The target is the RNase III domain of ribonuclease 3 from Pseudothermotoga lettingae.

Target sequence: LIDFMEKIGYRFYEPELLYNALCHSSYAHEQKQRGRKDVESNERLEFLGDAVIDLLLAEYLYLEFPEASEGVMAKVKAAIASEEALAQIARDINLGRYMFLGRGEEVSSGRERDSLLADMLEAVVAAVYIDGG

Starting minibinder sequence: GEERRRAILERAERVQVEMDAVQRRRGRAFFAAPNEDARTAFFYLFVLRALRFMLRNYDDIDDEILDIAERALEIMEAFLRRQ

In silico complex, binder last:
């Protein structure tokens, strides 16, 4: 995972946050069936990440673009934070390579699916947001 | 128009090359601890990649949206000069 931290240019204080962000629910489920209790799915981080992306984009647009109308701000935010855009960002940083997936998701090409890539990117954003406060 | 969109996209591609170079240096130097510049760089790269996607793939981009893209690039370029 150090390779991934170098790729995104962010070094975690708590590397377990990144590990959790990369753990798809299918992987967490399989690990719990094997008796591991310390593996959680990234779903809560994903939930937080959606809000963090919305907040940071809205704040950025508000502060840096004082002449932009609310309608334009909403349009830009929707385009930038769309599933398609998030999935492409995830591909640009090779996120699929670092996913922890269960066997079923692995076989069904989960690493390349737009929805999974976008969701996991949201979880990673949340992890960066939480780490170091 | 189309010429303006292409020019802005070309500028965004140049900024991407510079940001990637900065990130490689910062990634190697950041083993000790995160800082606010690292978070800022992460956020700017997120926005930059999203803008490049938008400029490449969306056909209906008006001048007001292009104004936002240009200013975002100016902000990122200023950040790069401080790096």
């Amino acid at each position: 995972l150090i390779d991934f931290m170098e790729k995104i240019g962010y070094r975690f204080y708590e590397p377990e946050l990144l590990y959790n962000a990369l753990c798809h629910s299918s992987y967490a489920h399989e690990q719990k069936q094997r008796g591991r209790k310390d593996v959680e799915s990234n779903e809560r981080l994903e939930f937080l990440g959606d809000a963090v992306i919305d907040l940071l984009l809205a704040e950025y647009l508000y502060l840096e673009f004082p002449e932009a109308s609310e309608g334009v701000m909403a349009k830009v935010k929707a385009a930038i934070a769309s599933e398609e855009a998030l999935a492409q960002i995830a591909r640009d940083i090779n996120l699929g390579r670092y996913m922890f997936l269960g066997r079923g998701e692995e076989v069904s090409s989960g690493r390349e699916r737009d929805s999974l890539l976008a969701d996991m990117l949201e979880a990673v954003v949340a992890a960066v947001y939480i780490d170091g406060g | 128009g189309e010429e303006r969109r292409r020019a802005i996209l070309e500028r965004a591609e140049r900024v991407q090359v510079e940001m990637d170079a900065v990130q490689r240096r910062r990634g190697r130097a950041f083993f000790a601890a995160p800082n606010e510049d690292a978070r800022t760089a992460f956020f700017y790269l997120f926005v930059l990649r999203a803008l490049r996607f938008m400029l490449r793939n969306y056909d209906d981009i008006d001048d007001e949206i292009l104004d936002i893209a240009e200013r975002a690039l100016e902000i990122m370029e200023a950040f790069l000069r401080r790096q």

All structures and binding effects described here are computed predictions, not experimental measurements.

## Step 1: F42Y

The predicted change in binding for F42Y is a decrease from the starting design, which remains our reference. On binder helix 2, F42 nestles against target I8, V125 and V128. Tyrosine keeps V128 but trades the others for Y10, and binder Q23 and R39 lose hydrogen bonds to the target backbone. The hydroxyl probably fits poorly in this hydrophobic patch.

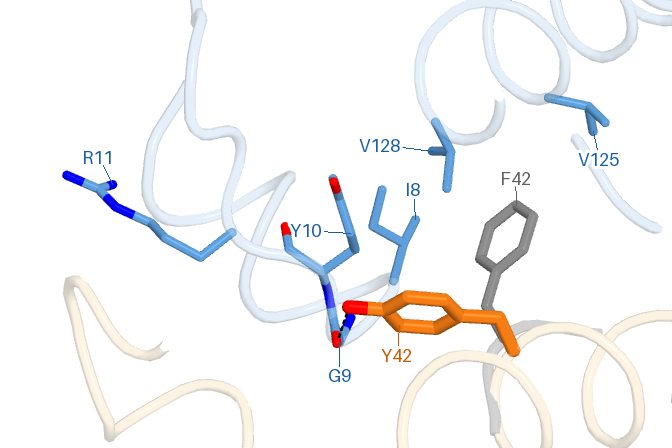
F42Y, with the old side chain in gray, the new in orange, and target residues including I8, Y10, V125 and V128 in blue. Only one of the repeated predictions is pictured each time, with dashes for its possible hydrogen bonds; the text counts only contacts that most of the models share.

## Step 2: R71K

Under R71K, modelled binding is essentially unaffected, so arginine stays. This helix 3 position keeps its contact with target F65 and its hydrogen bond to the E64 backbone. The salt bridge to E64 disappears, suggesting that it contributes little.

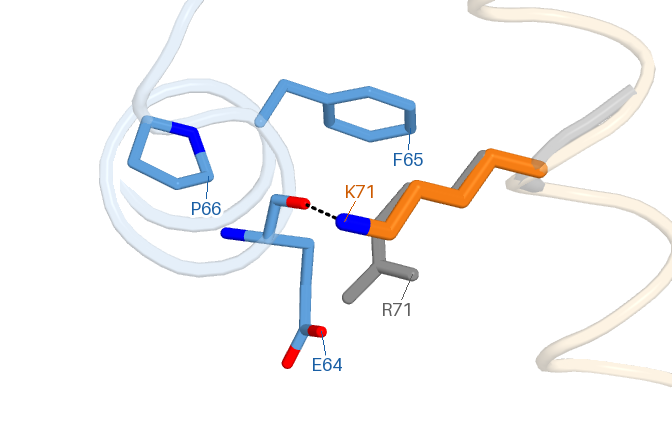
R71K beside target E64, F65 and P66.

## Step 3: Q23R/F46L/I75L

The predicted grip of the Q23R/F46L/I75L variant loosens, and it is set aside. On helix 1, R23 moves a hydrogen bond from the backbone of target I8 to that of K7. On helix 2, L46 gives up target I53 and L86, while on helix 3, L75 adds target Y60. This step alone cannot apportion the loss.

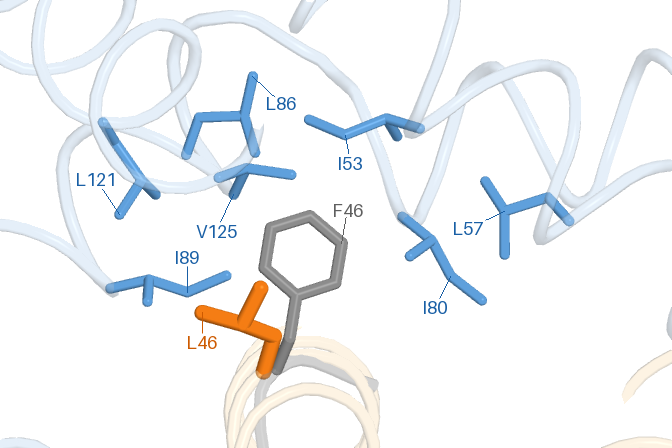
F46L among target residues including I53, L86, I89 and L121.

## Step 4: N35R

In silico, the N35R variant's affinity improves, making it the new reference. Early in helix 2, N35 has no lasting partner, whereas arginine reaches target G132. Binder R39 also engages G132 and hydrogen-bonds to its backbone, although some contacts elsewhere lapse. The longer side chain plausibly helps secure this target loop.

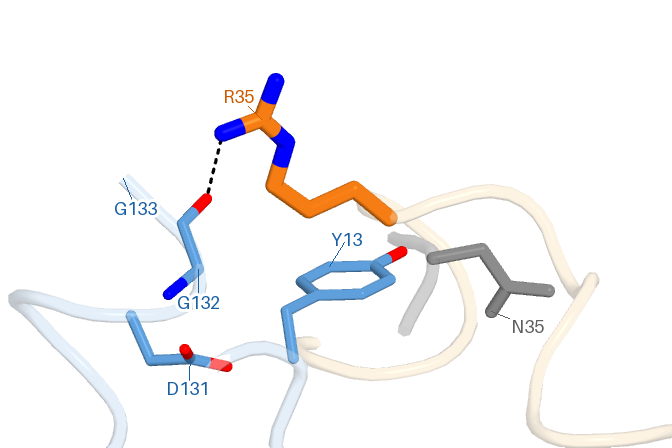
N35R near target Y13, D131, G132 and G133.

## Step 5: I75L

Where I75L is made alone, predicted affinity slips, and isoleucine is retained. Leucine keeps target E64 and adds Y60, but binder R39 loses its hydrogen bond to target G132, and binder M54 leaves target I80. The different branching may shift how the binder sits.

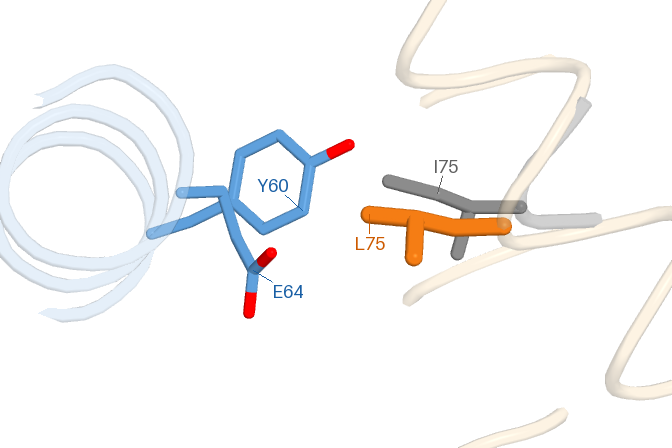
I75L beside target Y60 and E64.

## Step 6: R28M

For R28M, the computed change is a decrease in binding, so the reference stands. R28, on helix 1, has no consistent target contact, while methionine meets target R11. Binder R39 also switches a hydrogen bond from the backbone of target G132 to that of Y129. These contacts do not readily explain the decline.

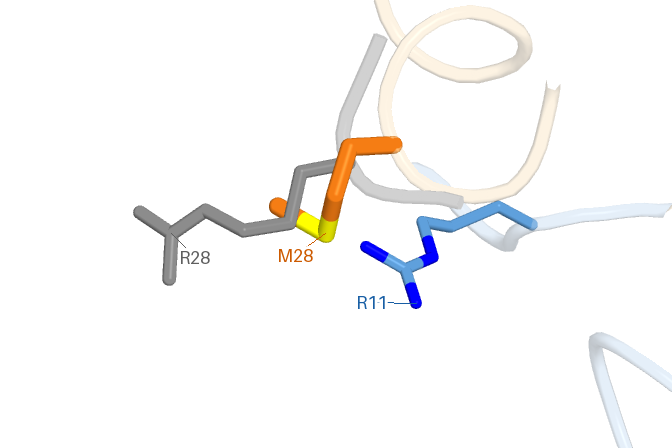
R28M next to target R11.

## Step 7: A72S

Under A72S, predicted binding is better, and serine joins R35 in the reference. On helix 3, alanine only grazes target Y60 and F65, whereas serine hydrogen-bonds to Y60. The likely benefit is a polar partner for the tyrosine with very little added bulk.

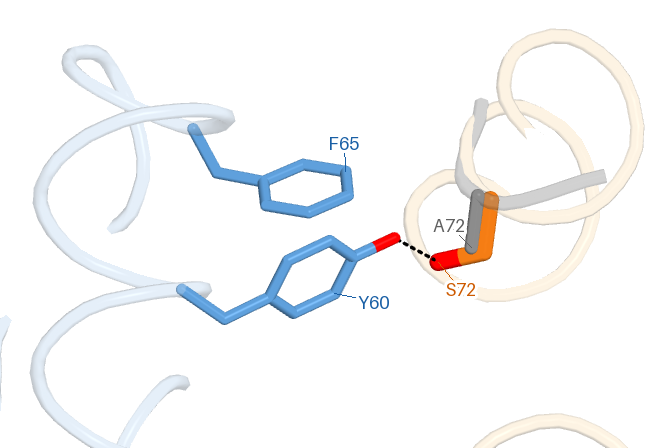
A72S with target Y60 and F65.

## Step 8: S72M

The modelled grip of the S72M variant loosens, so serine stays. Methionine lies against target Y60 and F65 but forfeits the hydrogen bond, and binder M54 loses target I80. The extra hydrophobic contact apparently cannot replace the small polar group.

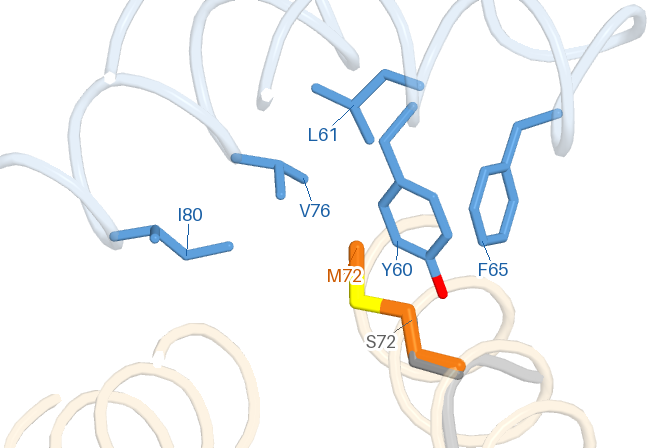
S72M amid target Y60, L61, F65, V76 and I80.

## Step 9: A41W/F42Q/F43Q

In silico, the A41W/F42Q/F43Q variant's affinity falls far below the reference, and none of these helix 2 substitutions is kept. W41 merely brushes target G9. Q42 exchanges packing against target I8, Y10, V125 and V128 for backbone hydrogen bonds to I8 and G9, while binder Q43 loses target L57. Stripping aromatic rings from a hydrophobic surface is the probable cause, though no substitution is tested separately.

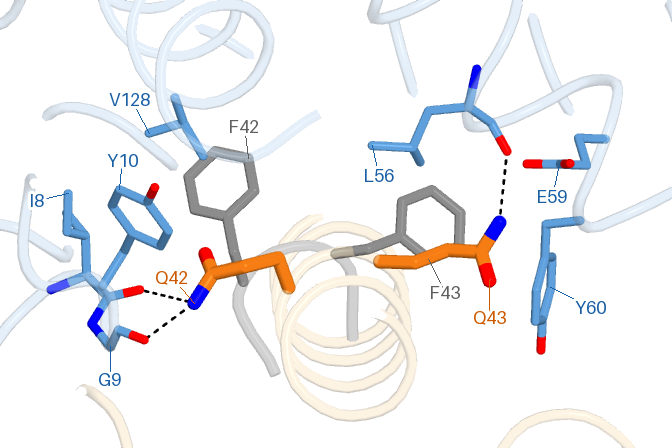
F42Q and F43Q with target residues including I8, G9, L56 and Y60.

## Step 10: S72I

Where S72I is made, predicted affinity drops steeply, and the reference holds. Like methionine, isoleucine contacts target Y60 and F65 without the hydrogen bond, and binder M54 again leaves target I80. Branching close to the backbone may make its bulk harder to accommodate than that of flexible methionine.

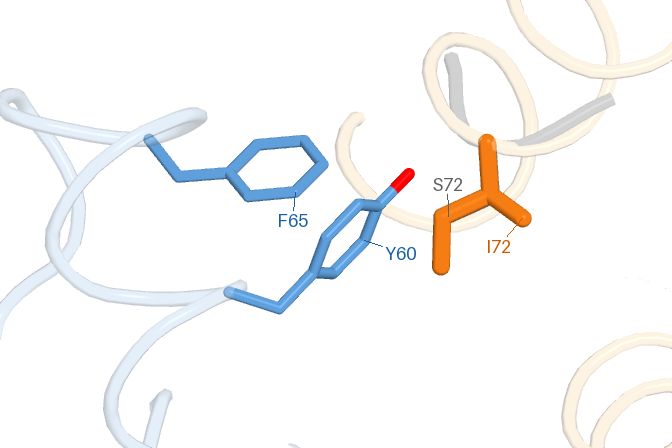
S72I with target Y60 and F65.

## Step 11: A38L

A38L produces no appreciable change in computed binding and is not carried forward. On helix 2, alanine skims target G9 and Y10, while leucine rests more fully on Y10. There seems to be room here, but little reward for filling it.

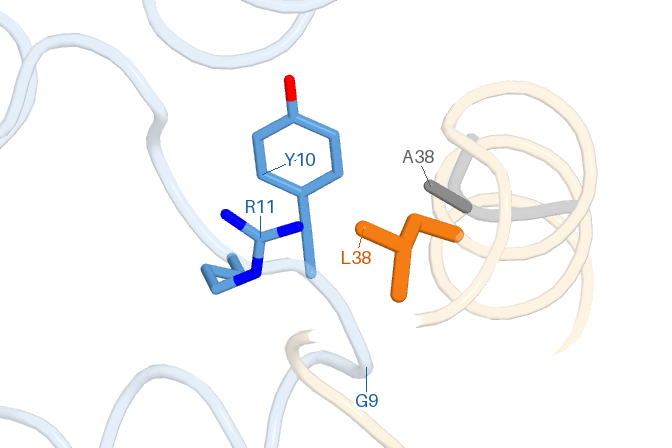
A38L alongside target G9, Y10 and R11.

## Step 12: I75H

Under I75H, modelled binding is much worse, so isoleucine remains. Both side chains touch target E64, leaving no clear local explanation. Farther away, binder F42 loses target I8 and binder R39 loses its packing against target G132. As with leucine, a new shape here may disturb the wider interface.

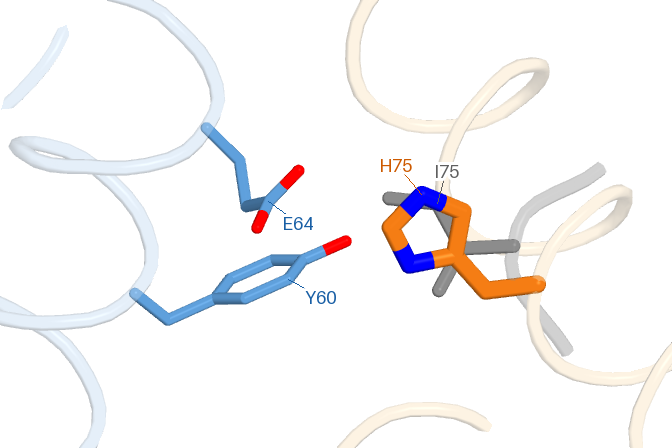
I75H beside target Y60 and E64.

## Step 13: F46L

With F46L alone, the predicted grip loosens, and phenylalanine is kept. Its ring spans target I53, L86, I89, L121 and V125, of which leucine retains only L121. Hydrophobicity by itself seems insufficient, since this pocket appears to need the ring's reach.

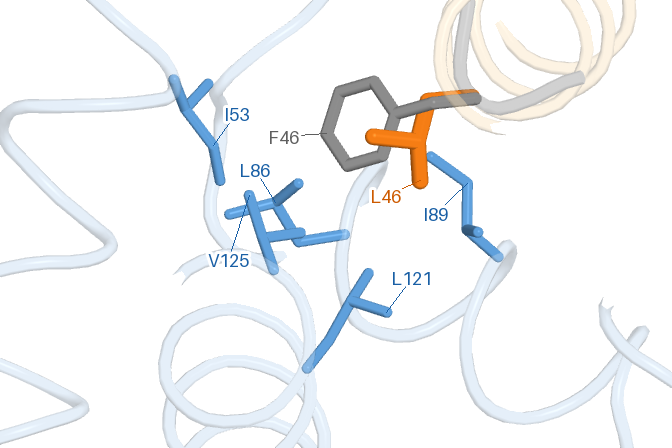
F46L among target I53, L86, I89, L121 and V125.

## Step 14: D62Q/I68W/R71H

In silico, the D62Q/I68W/R71H variant's affinity declines, leaving the reference unchanged. In a binder loop, Q62 gives up the salt bridge to target K75. On helix 3, W68 extends beyond target F65 to L61, V76 and I80, and binder H71 adds a hydrogen bond to the target E64 backbone. Lost charge pairing or crowding by tryptophan could outweigh these gains, but the effects cannot be separated.

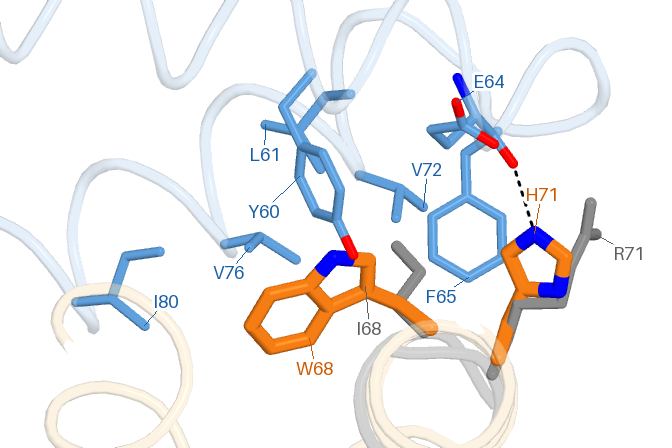
I68W and R71H with target residues including L61, E64, F65, V76 and I80.

## Step 15: F30G/L45D/A50G

Where F30G/L45D/A50G is made, predicted affinity climbs, and all three enter the reference. Each actually reduces direct contact. Loop residue G30 largely releases target R11. On helix 2, D45 loses leucine's faint contact with target K7, I8 and G9, and binder G50 scarcely reaches target I80, where alanine rested.

Meanwhile, binder Q23 regains its hydrogen bond to the target I8 backbone, and binder R26 and F31 pick up target G9 and R11, respectively. Removing bulk may let the binder settle differently, but no single substitution can take the credit.

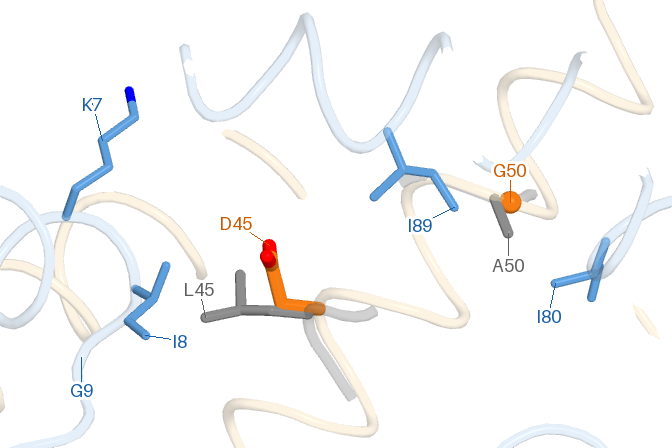
A50G and L45D with target K7, I8, G9, I80 and I89.

## Step 16: G50S/R52Y/M54Y

The computed change for G50S/R52Y/M54Y, all on helix 2, is a decrease in binding, so the set is dropped. S50 gains a hydrogen bond to the target I80 backbone, binder Y52 loses arginine's marginal contact with target D92, and binder Y54 meets target A79 as methionine did. Binder Y58 moves from target A79 to E84. Added bulk may unsettle this region, though the substitution responsible is unclear.

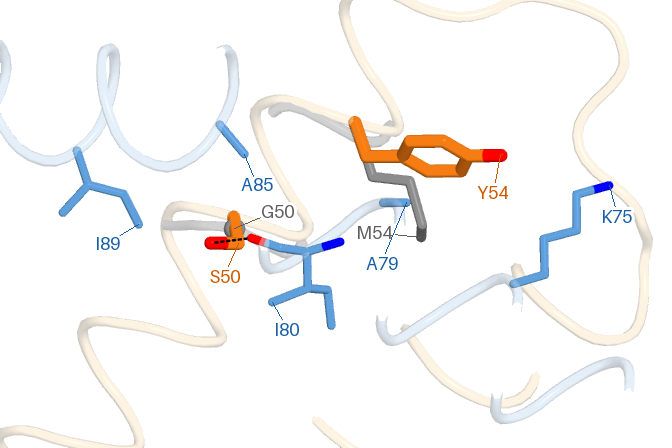
G50S and M54Y near target K75, A79, I80, A85 and I89.

## Step 17: F31R

Under F31R, predicted binding is about the same, and the reference is retained. In the binder loop, phenylalanine lies along target R11, F12 and Y13. Arginine keeps Y13 and hydrogen-bonds to the F12 backbone, apparently an even exchange of packing for polar contact.

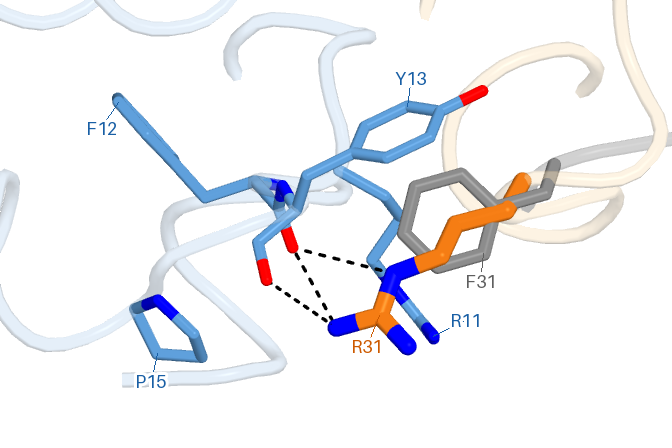
F31R beside target R11, F12, Y13 and P15.

## The resulting design

The best design is that of step 15, carrying F30G/N35R/L45D/A50G/A72S. It is predicted to bind far better than the start, with a confidently modelled interface.

Final sequence: GEERRRAILERAERVQVEMDAVQRRRGRAGFAAPREDARTAFFYDFVLRGLRFMLRNYDDIDDEILDIAERSLEIMEAFLRRQ

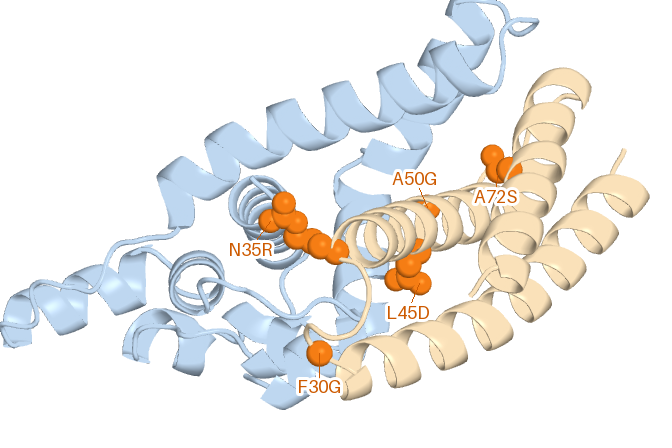
The whole final complex, with the target in pale blue, the binder in pale orange, and side chains that differ from the start as orange spheres.

## What this target wants

The predictions favor an aromatic core on binder helix 2: F42 against target I8, V125 and V128, and F46 in the pocket around target I53, L86, I89 and L121. Binder F43 covers target L56, L57 and Y60, although its contribution is never isolated. On helix 3, they favor a small hydrogen-bonding serine at 72, facing target Y60, and isoleucine over leucine or histidine at 75.

At binder position 35, arginine is preferred to asparagine, probably because it reaches the target backbone at D131 and G132. Glycines at 30 and 50 with aspartate at 45 are supported only as a set. Binder positions 31, 38 and 71 tolerate the single substitutions tried.

The models argue against polar groups at 42, a smaller side chain at 46 and bulky hydrophobic residues at 72. Extra contact alone is a poor guide, since several substitutions touch more of the target yet lower predicted affinity.